Student: The binder covers a mostly helical surface, with an adjoining loop, on a Sigma-70 family RNA polymerase sigma factor from Muribaculaceae.

The target is: MTRKEFEIKSQQCRPMMLRVAYAILADREEAADAVQDALLKLWRGRESLATVSNPSAYFNIAVRNAAMDIYGHRCRSEVSFNDGAGLPDSKVHADAETRTDASMVMKAIDALPDNSRMVMRLSAIAGLSSKEIADMTGMTDMNVRAILSRTRKKLKELFEK

The starting minibinder is: DEFALLRLILRIFMNDRDGGDEGPVEDMKFAYKILLKRELNVSDEESREIAREYEDRMREIYERYDDLQERIDAAVKLFKEIVRERRRR

The two are predicted to dock like this:
């Protein structure tokens, strides 16, 4: 992949990479750092990108890995090692400009068990398909779809009551 | 943005149309029902009836766009048209 091809592809992928990183980290600055780290790694390996059938999936995997590295360092350097161990907690406000009702929806998502919370955040914030989430998390597509269905039903109940 | 809640609900319910007890049009109608009730200060039943009136437009949006974000943007645009039209009545 040439410099120009990489620049075009990275610009196309950057918004999605930011959403994936933000879904994992719940912090705008850390998400930006993860995207930068991922893009640097992808640039260094750009020759192998020319042989992949779906470069966008590669970009999403690279940013997921960079975000998980940042998450691991954050957990180790700050606090208890086992409270909320799994995916990042959203105690940092996900979006300071989010309206109160949207904040209520995100609070309901963030109260889910770790695996369900990550699935819902990747779906709702990053817009990934069940198959993409399964590939990213190591879960089965069937399990991801079950989590999405169950959680959507719970969320519908919030709006009906 | 001014319709952040609508965009969030659409993203939650319209994402990943592979599965589903219901079609993506039903998901869009549900999101509209919630937000029309708030924006127009109407009953739950009236908001549902209004959303149903636009089912063909919602189906057109789903069929015209393959990308989730484009579908959401078009759905928000239609929602704004509905609110504007109803407030003139």
């Amino acid at each position: 992949m040439t410099r120009k091809e990489f620049e075009i592809k990275s610009q196309q992928c950057r918004p999605m990479m930011l959403r994936v990183a933000y879904a994992i980290l719940a912090d705008r600055e850390e998400a930006a750092d993860a995207v930068q780290d991922a893009l640097l790694k992808l640039w260094r390996g750009r020759e192998s990108l020319a042989t992949v059938s779906n470069p966008s999936a590669y970009f999403n995997i690279a940013v997921r890995n960079a975000a998980m590295d940042i998450y691991g360092h954050r957990c180790r350097s700050e606090v208890s090692f086992n409270d909320g161990a799994g995916l990042p907690d959203s105690k940092v406000h996900a979006d300071a400009e989010t309206r109160t009702d949207a904040s209520m929806v995100m609070k309901a998502i963030d109260a889910l068990p770790d695996n369900s919370r990550m699935v819902m955040r990747l779906s709702a914030i990053a817009g990934l398909s069940s198959k993409e989430i399964a590939d990213m998390t190591g879960m089965t597509d069937m399990n991801v779809r079950a989590i999405l269905s169950r959680t959507r039903k719970k969320l519908k109940e919030l709006f009906e009551k | 943005d001014e319709f952040a809640l609508l965009r969030l609900i659409l993203r939650i319910f319209m994402n990943d149309r592979d599965g589903g007890d219901e079609g993506p049009v039903e998901d869009m109608k549900f999101a509209y029902k919630i937000l029309l009730k708030r924006e127009l200060n109407v009953s739950d039943e009236e908001s549902r009836e209004i959303a149903r009136e636009y089912e063909d437009r919602m189906r057109e949006i789903y069929e015209r766009y393959d990308d989730l974000q484009e579908r959401i943007d078009a759905a928000v645009k239609l929602f704004k048209e509905i609110v504007r039209e109803r407030r003139r009545r």

Tutor: All structures and binding outcomes here are computed estimates, never measured. Residues we name up to position 89 are the binder's; higher numbers are the target's.

Student: Binder Phe13 rests on target Arg152 and Lys156, while Leu68 grazes Gly127. Is binding better after p.Phe13Lys/p.Leu68Arg, or not?

Tutor: Not. It's predicted to be far worse, and no reliable pose emerges. Lysine may be repelled by those positive neighbours.

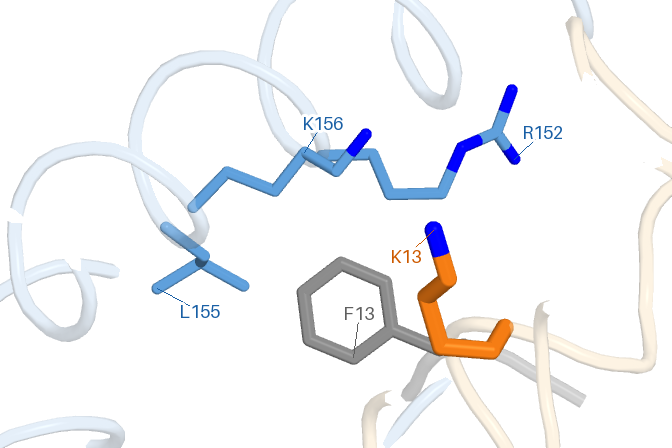
The p.Phe13Lys site near Arg152, Leu155 and Lys156, with the old side chain gray, the new orange and target residues blue. The close-ups each come from a single predicted structure, whose polar contacts are dashed; only those that persist from model to model count as bonds in the text.

Student: Arg11 lies against Ala124 and Ile125. How does binding shift, if at all, with p.Arg11Phe/p.Phe13Trp?

Tutor: It shifts downward in the prediction. The binder sits differently, with Phe11 reaching Met120 and Leu148, and Trp13 moving to Phe159. The larger rings may not fit the original arrangement.

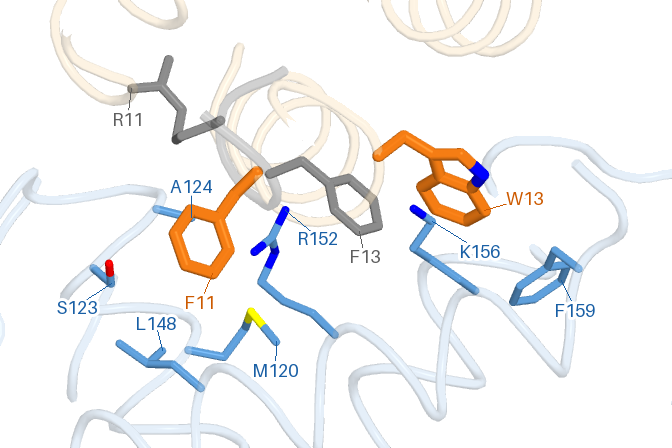
The p.Arg11Phe/p.Phe13Trp sites with Met120, Leu148, Arg152 and Phe159.

Student: Arg38 forms a salt bridge with Asp101; Ile82 has no lasting target contact. Say whether p.Arg38Gln/p.Ile82Val hurts or helps.

Tutor: It helps, computationally, and becomes the working design. Gln38 packs against Thr100 and hydrogen-bonds to its backbone. A neutral amide may suit that spot, though Val82 could contribute indirectly.

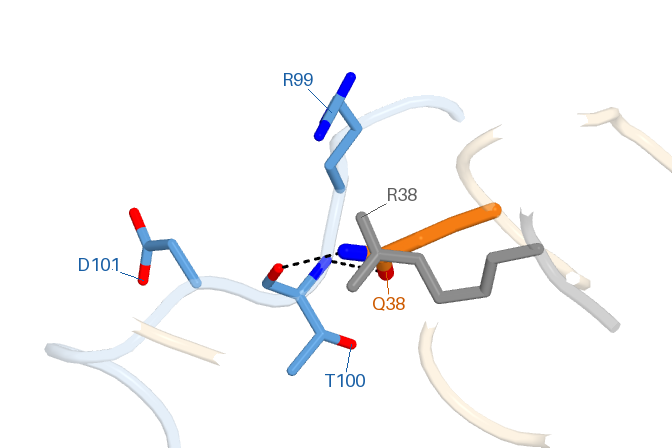
The p.Arg38Gln site with Arg99, Thr100 and Asp101.

Student: Asn15 hydrogen-bonds with Ser123, Leu128 and Arg152; Glu63 makes no steady contact. Is binding better after p.Asn15Tyr/p.Glu63Asp?

Tutor: No, it's modelled as worse. Tyr15 reaches Ser129, Leu148 and the Ser130 backbone, which probably cannot make up for asparagine's network.

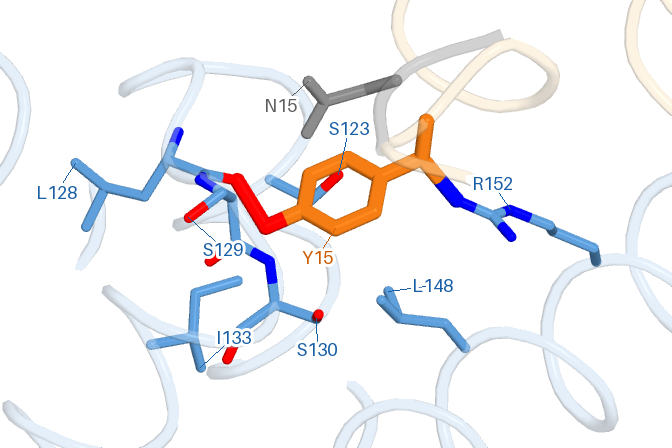
The p.Asn15Tyr site with Ser123, Ser129, Ser130 and Leu148.

Student: Glu39 pairs with Arg99. Could you tell me how binding shifts with p.Asn15Gly/p.Glu39Met?

Tutor: Sharply downward, by prediction. Gly15 only brushes Arg152, Met39 loses the salt bridge, and the binder moves. Both lost polar links could matter.

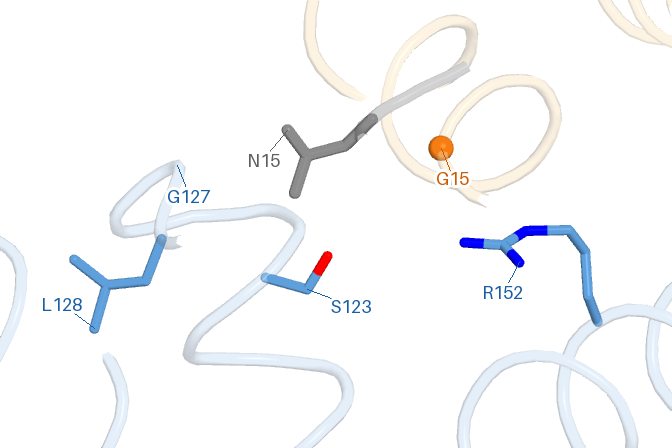
The p.Asn15Gly site with Ser123, Leu128 and Arg152.

Student: In the working design, Phe13 also touches Leu155. Say whether p.Phe13Ser/p.Glu39His hurts or helps.

Tutor: It hurts predicted binding badly. Ser13 hardly reaches Arg152 and Lys156, and His39 drops the Arg99 pairing. Serine is probably too small to cover those side chains' hydrocarbon stems.

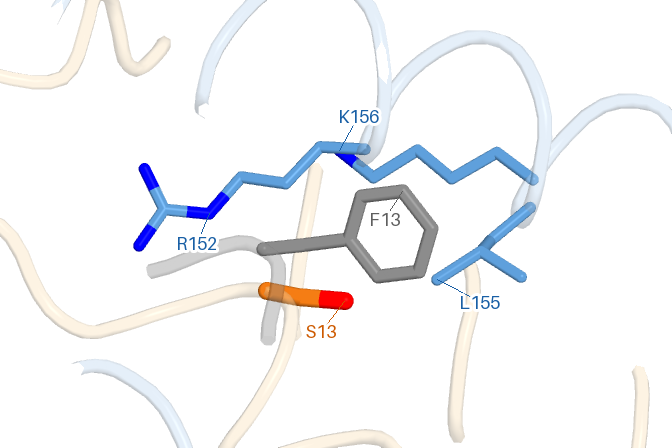
The p.Phe13Ser site with Arg152, Leu155 and Lys156.

Student: Leu8 sits against Ala102, Val105 and Met106. Is binding better after p.Leu8Phe/p.Phe13Ala, or not?

Tutor: Not. The estimate is far worse. The pose moves, with Phe8 reaching Ile109, Ala124 and Ile125, while Ala13 just skims Arg152. New packing apparently fails to replace the lost ring.

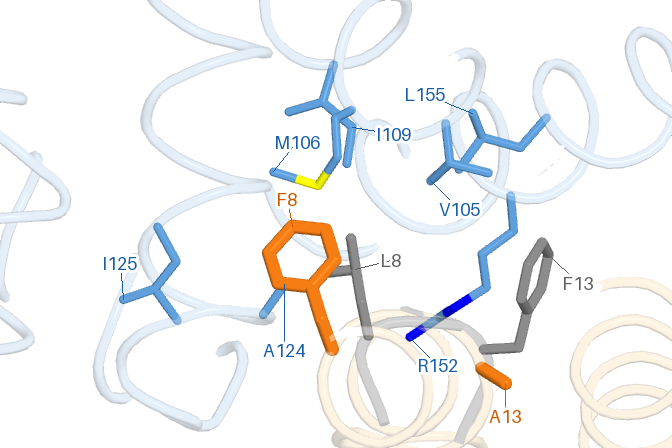
The p.Leu8Phe/p.Phe13Ala sites with Ile109, Ala124, Ile125 and Arg152.

Student: Arg17 lightly touches Arg152. How does binding shift with p.Phe13Met/p.Arg17Lys?

Tutor: The computed shift is downward. Met13 keeps Arg152 and Lys156 but not Leu155, and Lys17 holds no steady contact. Methionine may be only a partial stand-in for the flat ring.

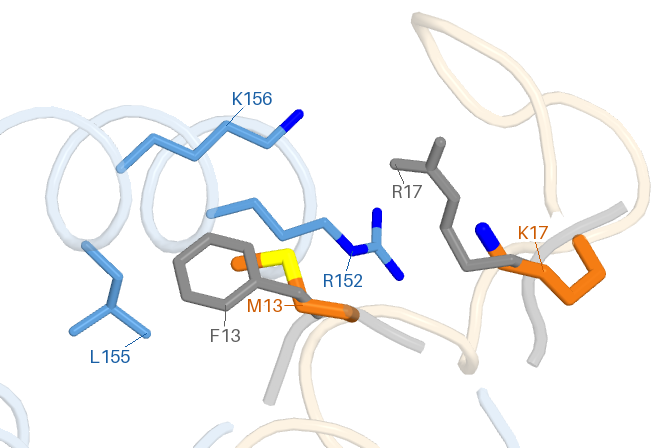
The p.Phe13Met/p.Arg17Lys sites with Arg152, Leu155 and Lys156.

Student: Asn15 has its hydrogen bonds, and Gln38 holds Thr100. Say whether p.Asn15Glu/p.Gln38Leu hurts or helps.

Tutor: It's expected to hurt greatly. The binder shifts, leaving Glu15 against Arg152 and Leu38 against Arg99. Both sites lose their hydrogen bonds, a likely cause.

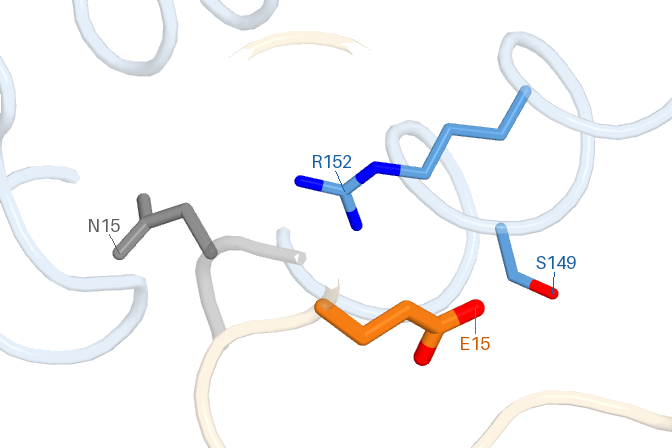
The p.Asn15Glu site with Ser149 and Arg152, the old binder overlaid on the new pose.

Student: Ile9 touches Phe159, and Phe13 covers its usual patch. Is binding better after p.Ile9Val/p.Phe13Val?

Tutor: No, far worse in the model, with no dependable pose. Shrinking both side chains may leave too little hydrophobic contact.

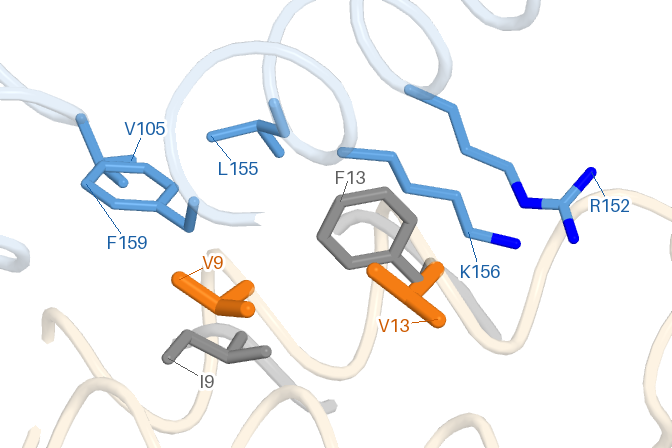
The p.Ile9Val/p.Phe13Val sites with Val105, Arg152, Leu155 and Phe159.

Student: Leu5 rests on Thr100 and Asp101, and Glu39 on Arg99. How does binding shift with p.Leu5Arg/p.Glu39Val?

Tutor: Downward, as predicted. The pose changes, Arg5 meets Ala102, and Val39 lets go of the target. Losing the salt bridge may contribute again.

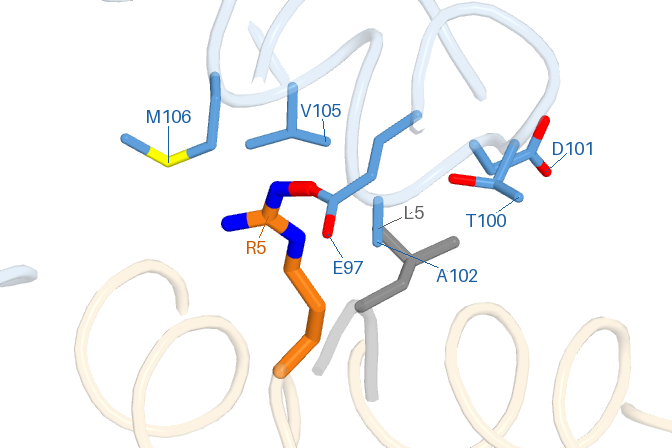
The p.Leu5Arg site with Thr100, Asp101 and Ala102.

Student: Ile34 leans on Phe159. Say whether p.Asn15Leu/p.Ile34Trp hurts or helps.

Tutor: It hurts heavily in the prediction, and no trustworthy pose appears. Leucine's side chain cannot hydrogen-bond, and tryptophan may crowd the interface.

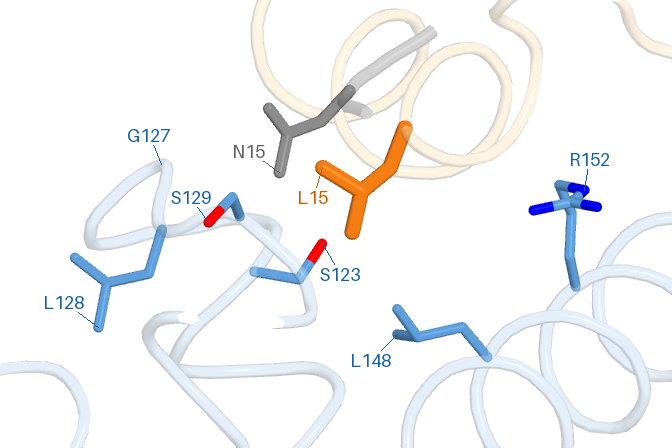
The p.Asn15Leu site with Ser123, Leu128 and Arg152.

Student: Phe30 lies across Lys156 and Phe159. Is binding better after p.Phe30Leu/p.Ile34Leu, or not?

Tutor: Not. It's computed to be worse. Leu30 trades Phe159 for Glu160, and Leu34 adds Asp101 and Ala102. The binder moves and Leu8 loses Val105 and Met106, but the contacts give no clear cause.

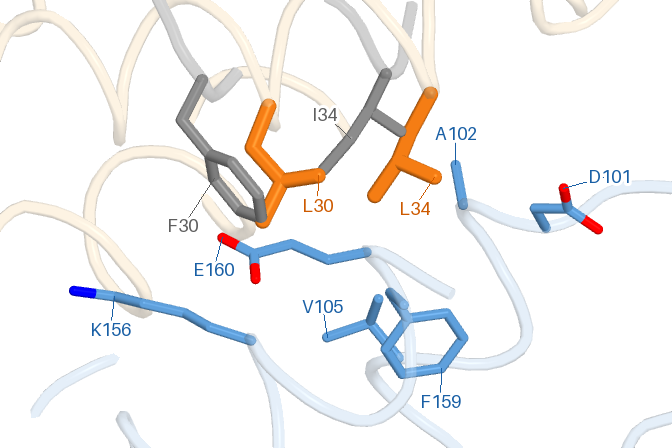
The p.Phe30Leu/p.Ile34Leu sites with Asp101, Lys156, Phe159 and Glu160.

Student: Leu5 and Gln38 both touch Thr100. Can you tell me how binding shifts with p.Leu5Thr/p.Gln38Trp?

Tutor: Steeply downward, the prediction says. In a shifted pose, Thr5 grazes Ala102 and Trp38 lies on Arg99. Reduced packing and the missing Thr100 hydrogen bond are plausible reasons.

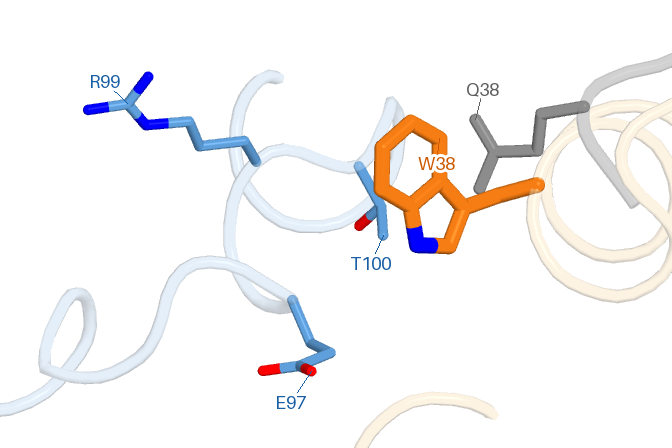
The p.Gln38Trp site with Glu97, Arg99 and Thr100.

Student: Leu8 still touches Ala102, Val105 and Met106, and Phe30 touches Lys156 and Phe159. Say whether p.Leu8Asn/p.Phe30Ile hurts or helps.

Tutor: Neither. Predicted binding is about level, so the working design stays. Asn8 meets Met106 and Ile125, and Ile30 keeps only Lys156. As the binder shifts, Ile9 gains Ala102 and Val105, perhaps offsetting the losses.

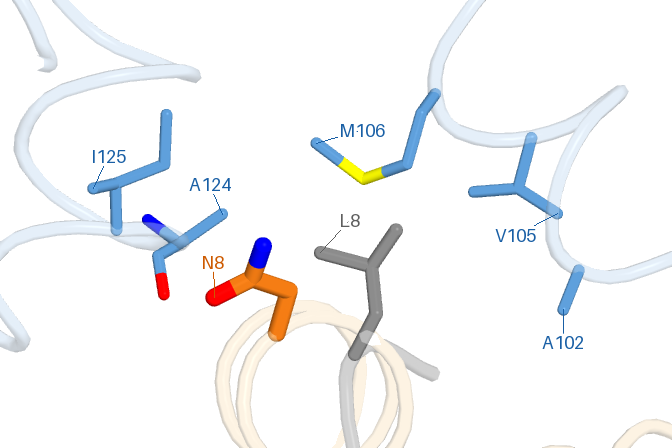
The p.Leu8Asn site with Val105, Met106 and Ile125.

Student: Gly23, in a loop, has no steady target contact. Is binding better after p.Leu8Gln/p.Gly23Glu, or not?

Tutor: Better, yes, by prediction, and this becomes the working design. Gln8 packs against Met106 and Ala124, and the pose shifts to put Ile9 on Ala102 and Val105. That seating may help, but asparagine gave a similar one without a gain. Glu23 stays off the target and might act through the loop.

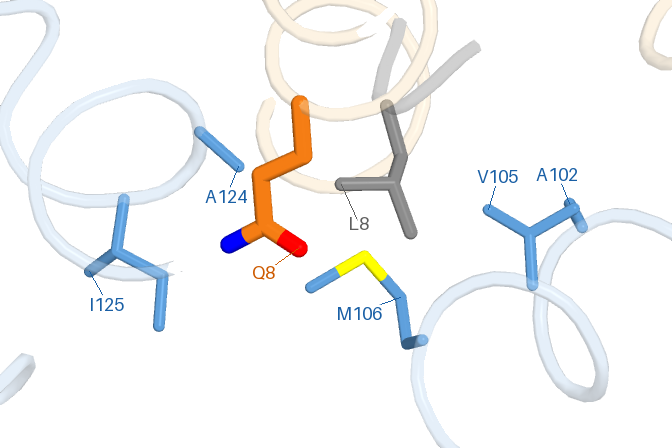
The p.Leu8Gln site with Ala102, Val105, Met106 and Ala124.

Student: With Ile9 now on Ala102 and Val105, and Lys77 making no steady contact, how does binding shift with p.Ile9Leu/p.Lys77Glu?

Tutor: It shifts downward in the model. Leu9 keeps only Val105, and Gln8 loses Met106. Leucine's different branching may fit less well.

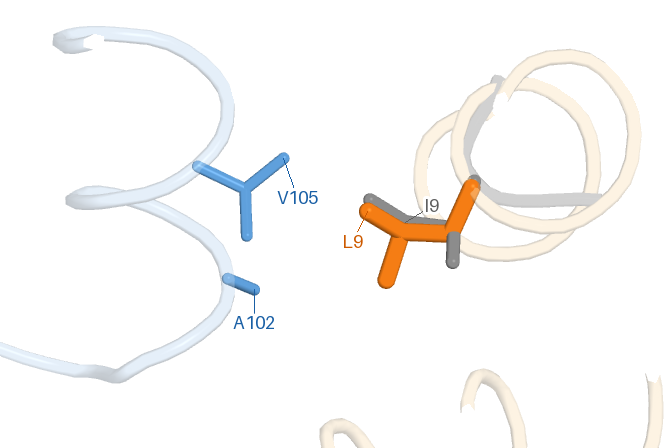
The p.Ile9Leu site with Ala102 and Val105.

Student: Lys37 forms a salt bridge with Asp101. Say whether p.Ile9Leu/p.Lys37Gln hurts or helps.

Tutor: It hurts predicted binding severely. Leu9 touches both Ala102 and Val105, but Gln37 merely brushes Thr100. The steeper fall than with the other Leu9 design suggests the salt bridge matters.

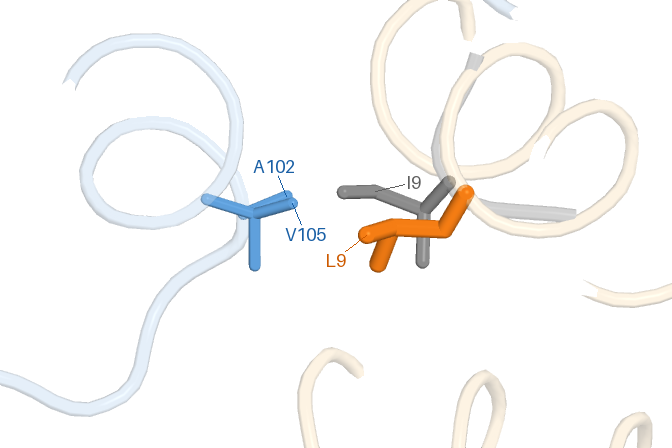
The p.Ile9Leu site with Ala102 and Val105.

Student: Which design comes out best overall?

Tutor: The one carrying p.Leu8Gln/p.Gly23Glu/p.Arg38Gln/p.Ile82Val, with a confidently modelled interface and better predicted binding than the start.

Its sequence is: DEFALLRQILRIFMNDRDGGDEEPVEDMKFAYKILLKQELNVSDEESREIAREYEDRMREIYERYDDLQERIDAAVKLFKEVVRERRRR

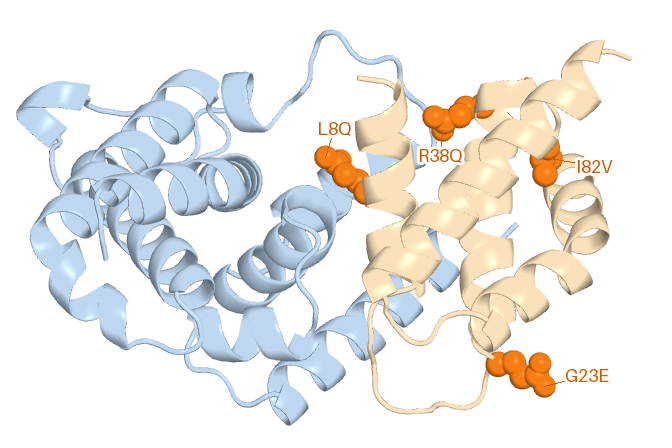
The final complex, with the target pale blue, the binder pale orange and substituted side chains as orange spheres.

Student: So what does this target want from a binder?

Tutor: The predictions favor phenylalanine at binder position 13, against target Arg152, Leu155 and Lys156, and asparagine at 15, hydrogen-bonding to Ser123 and the Leu128 backbone. Every design replacing either fares worse. They also favor isoleucine at 9 against Ala102 and Val105, lysine at 37 opposite Asp101, and glutamine at 8 and 38, beside Met106 and Thr100 respectively.

They argue against small or charged residues at 13, hydrophobic replacements at 15 or 38, and giving up Leu5, Ile34 or Glu39. Because substitutions always come in pairs here, each preference for a single position remains an inference.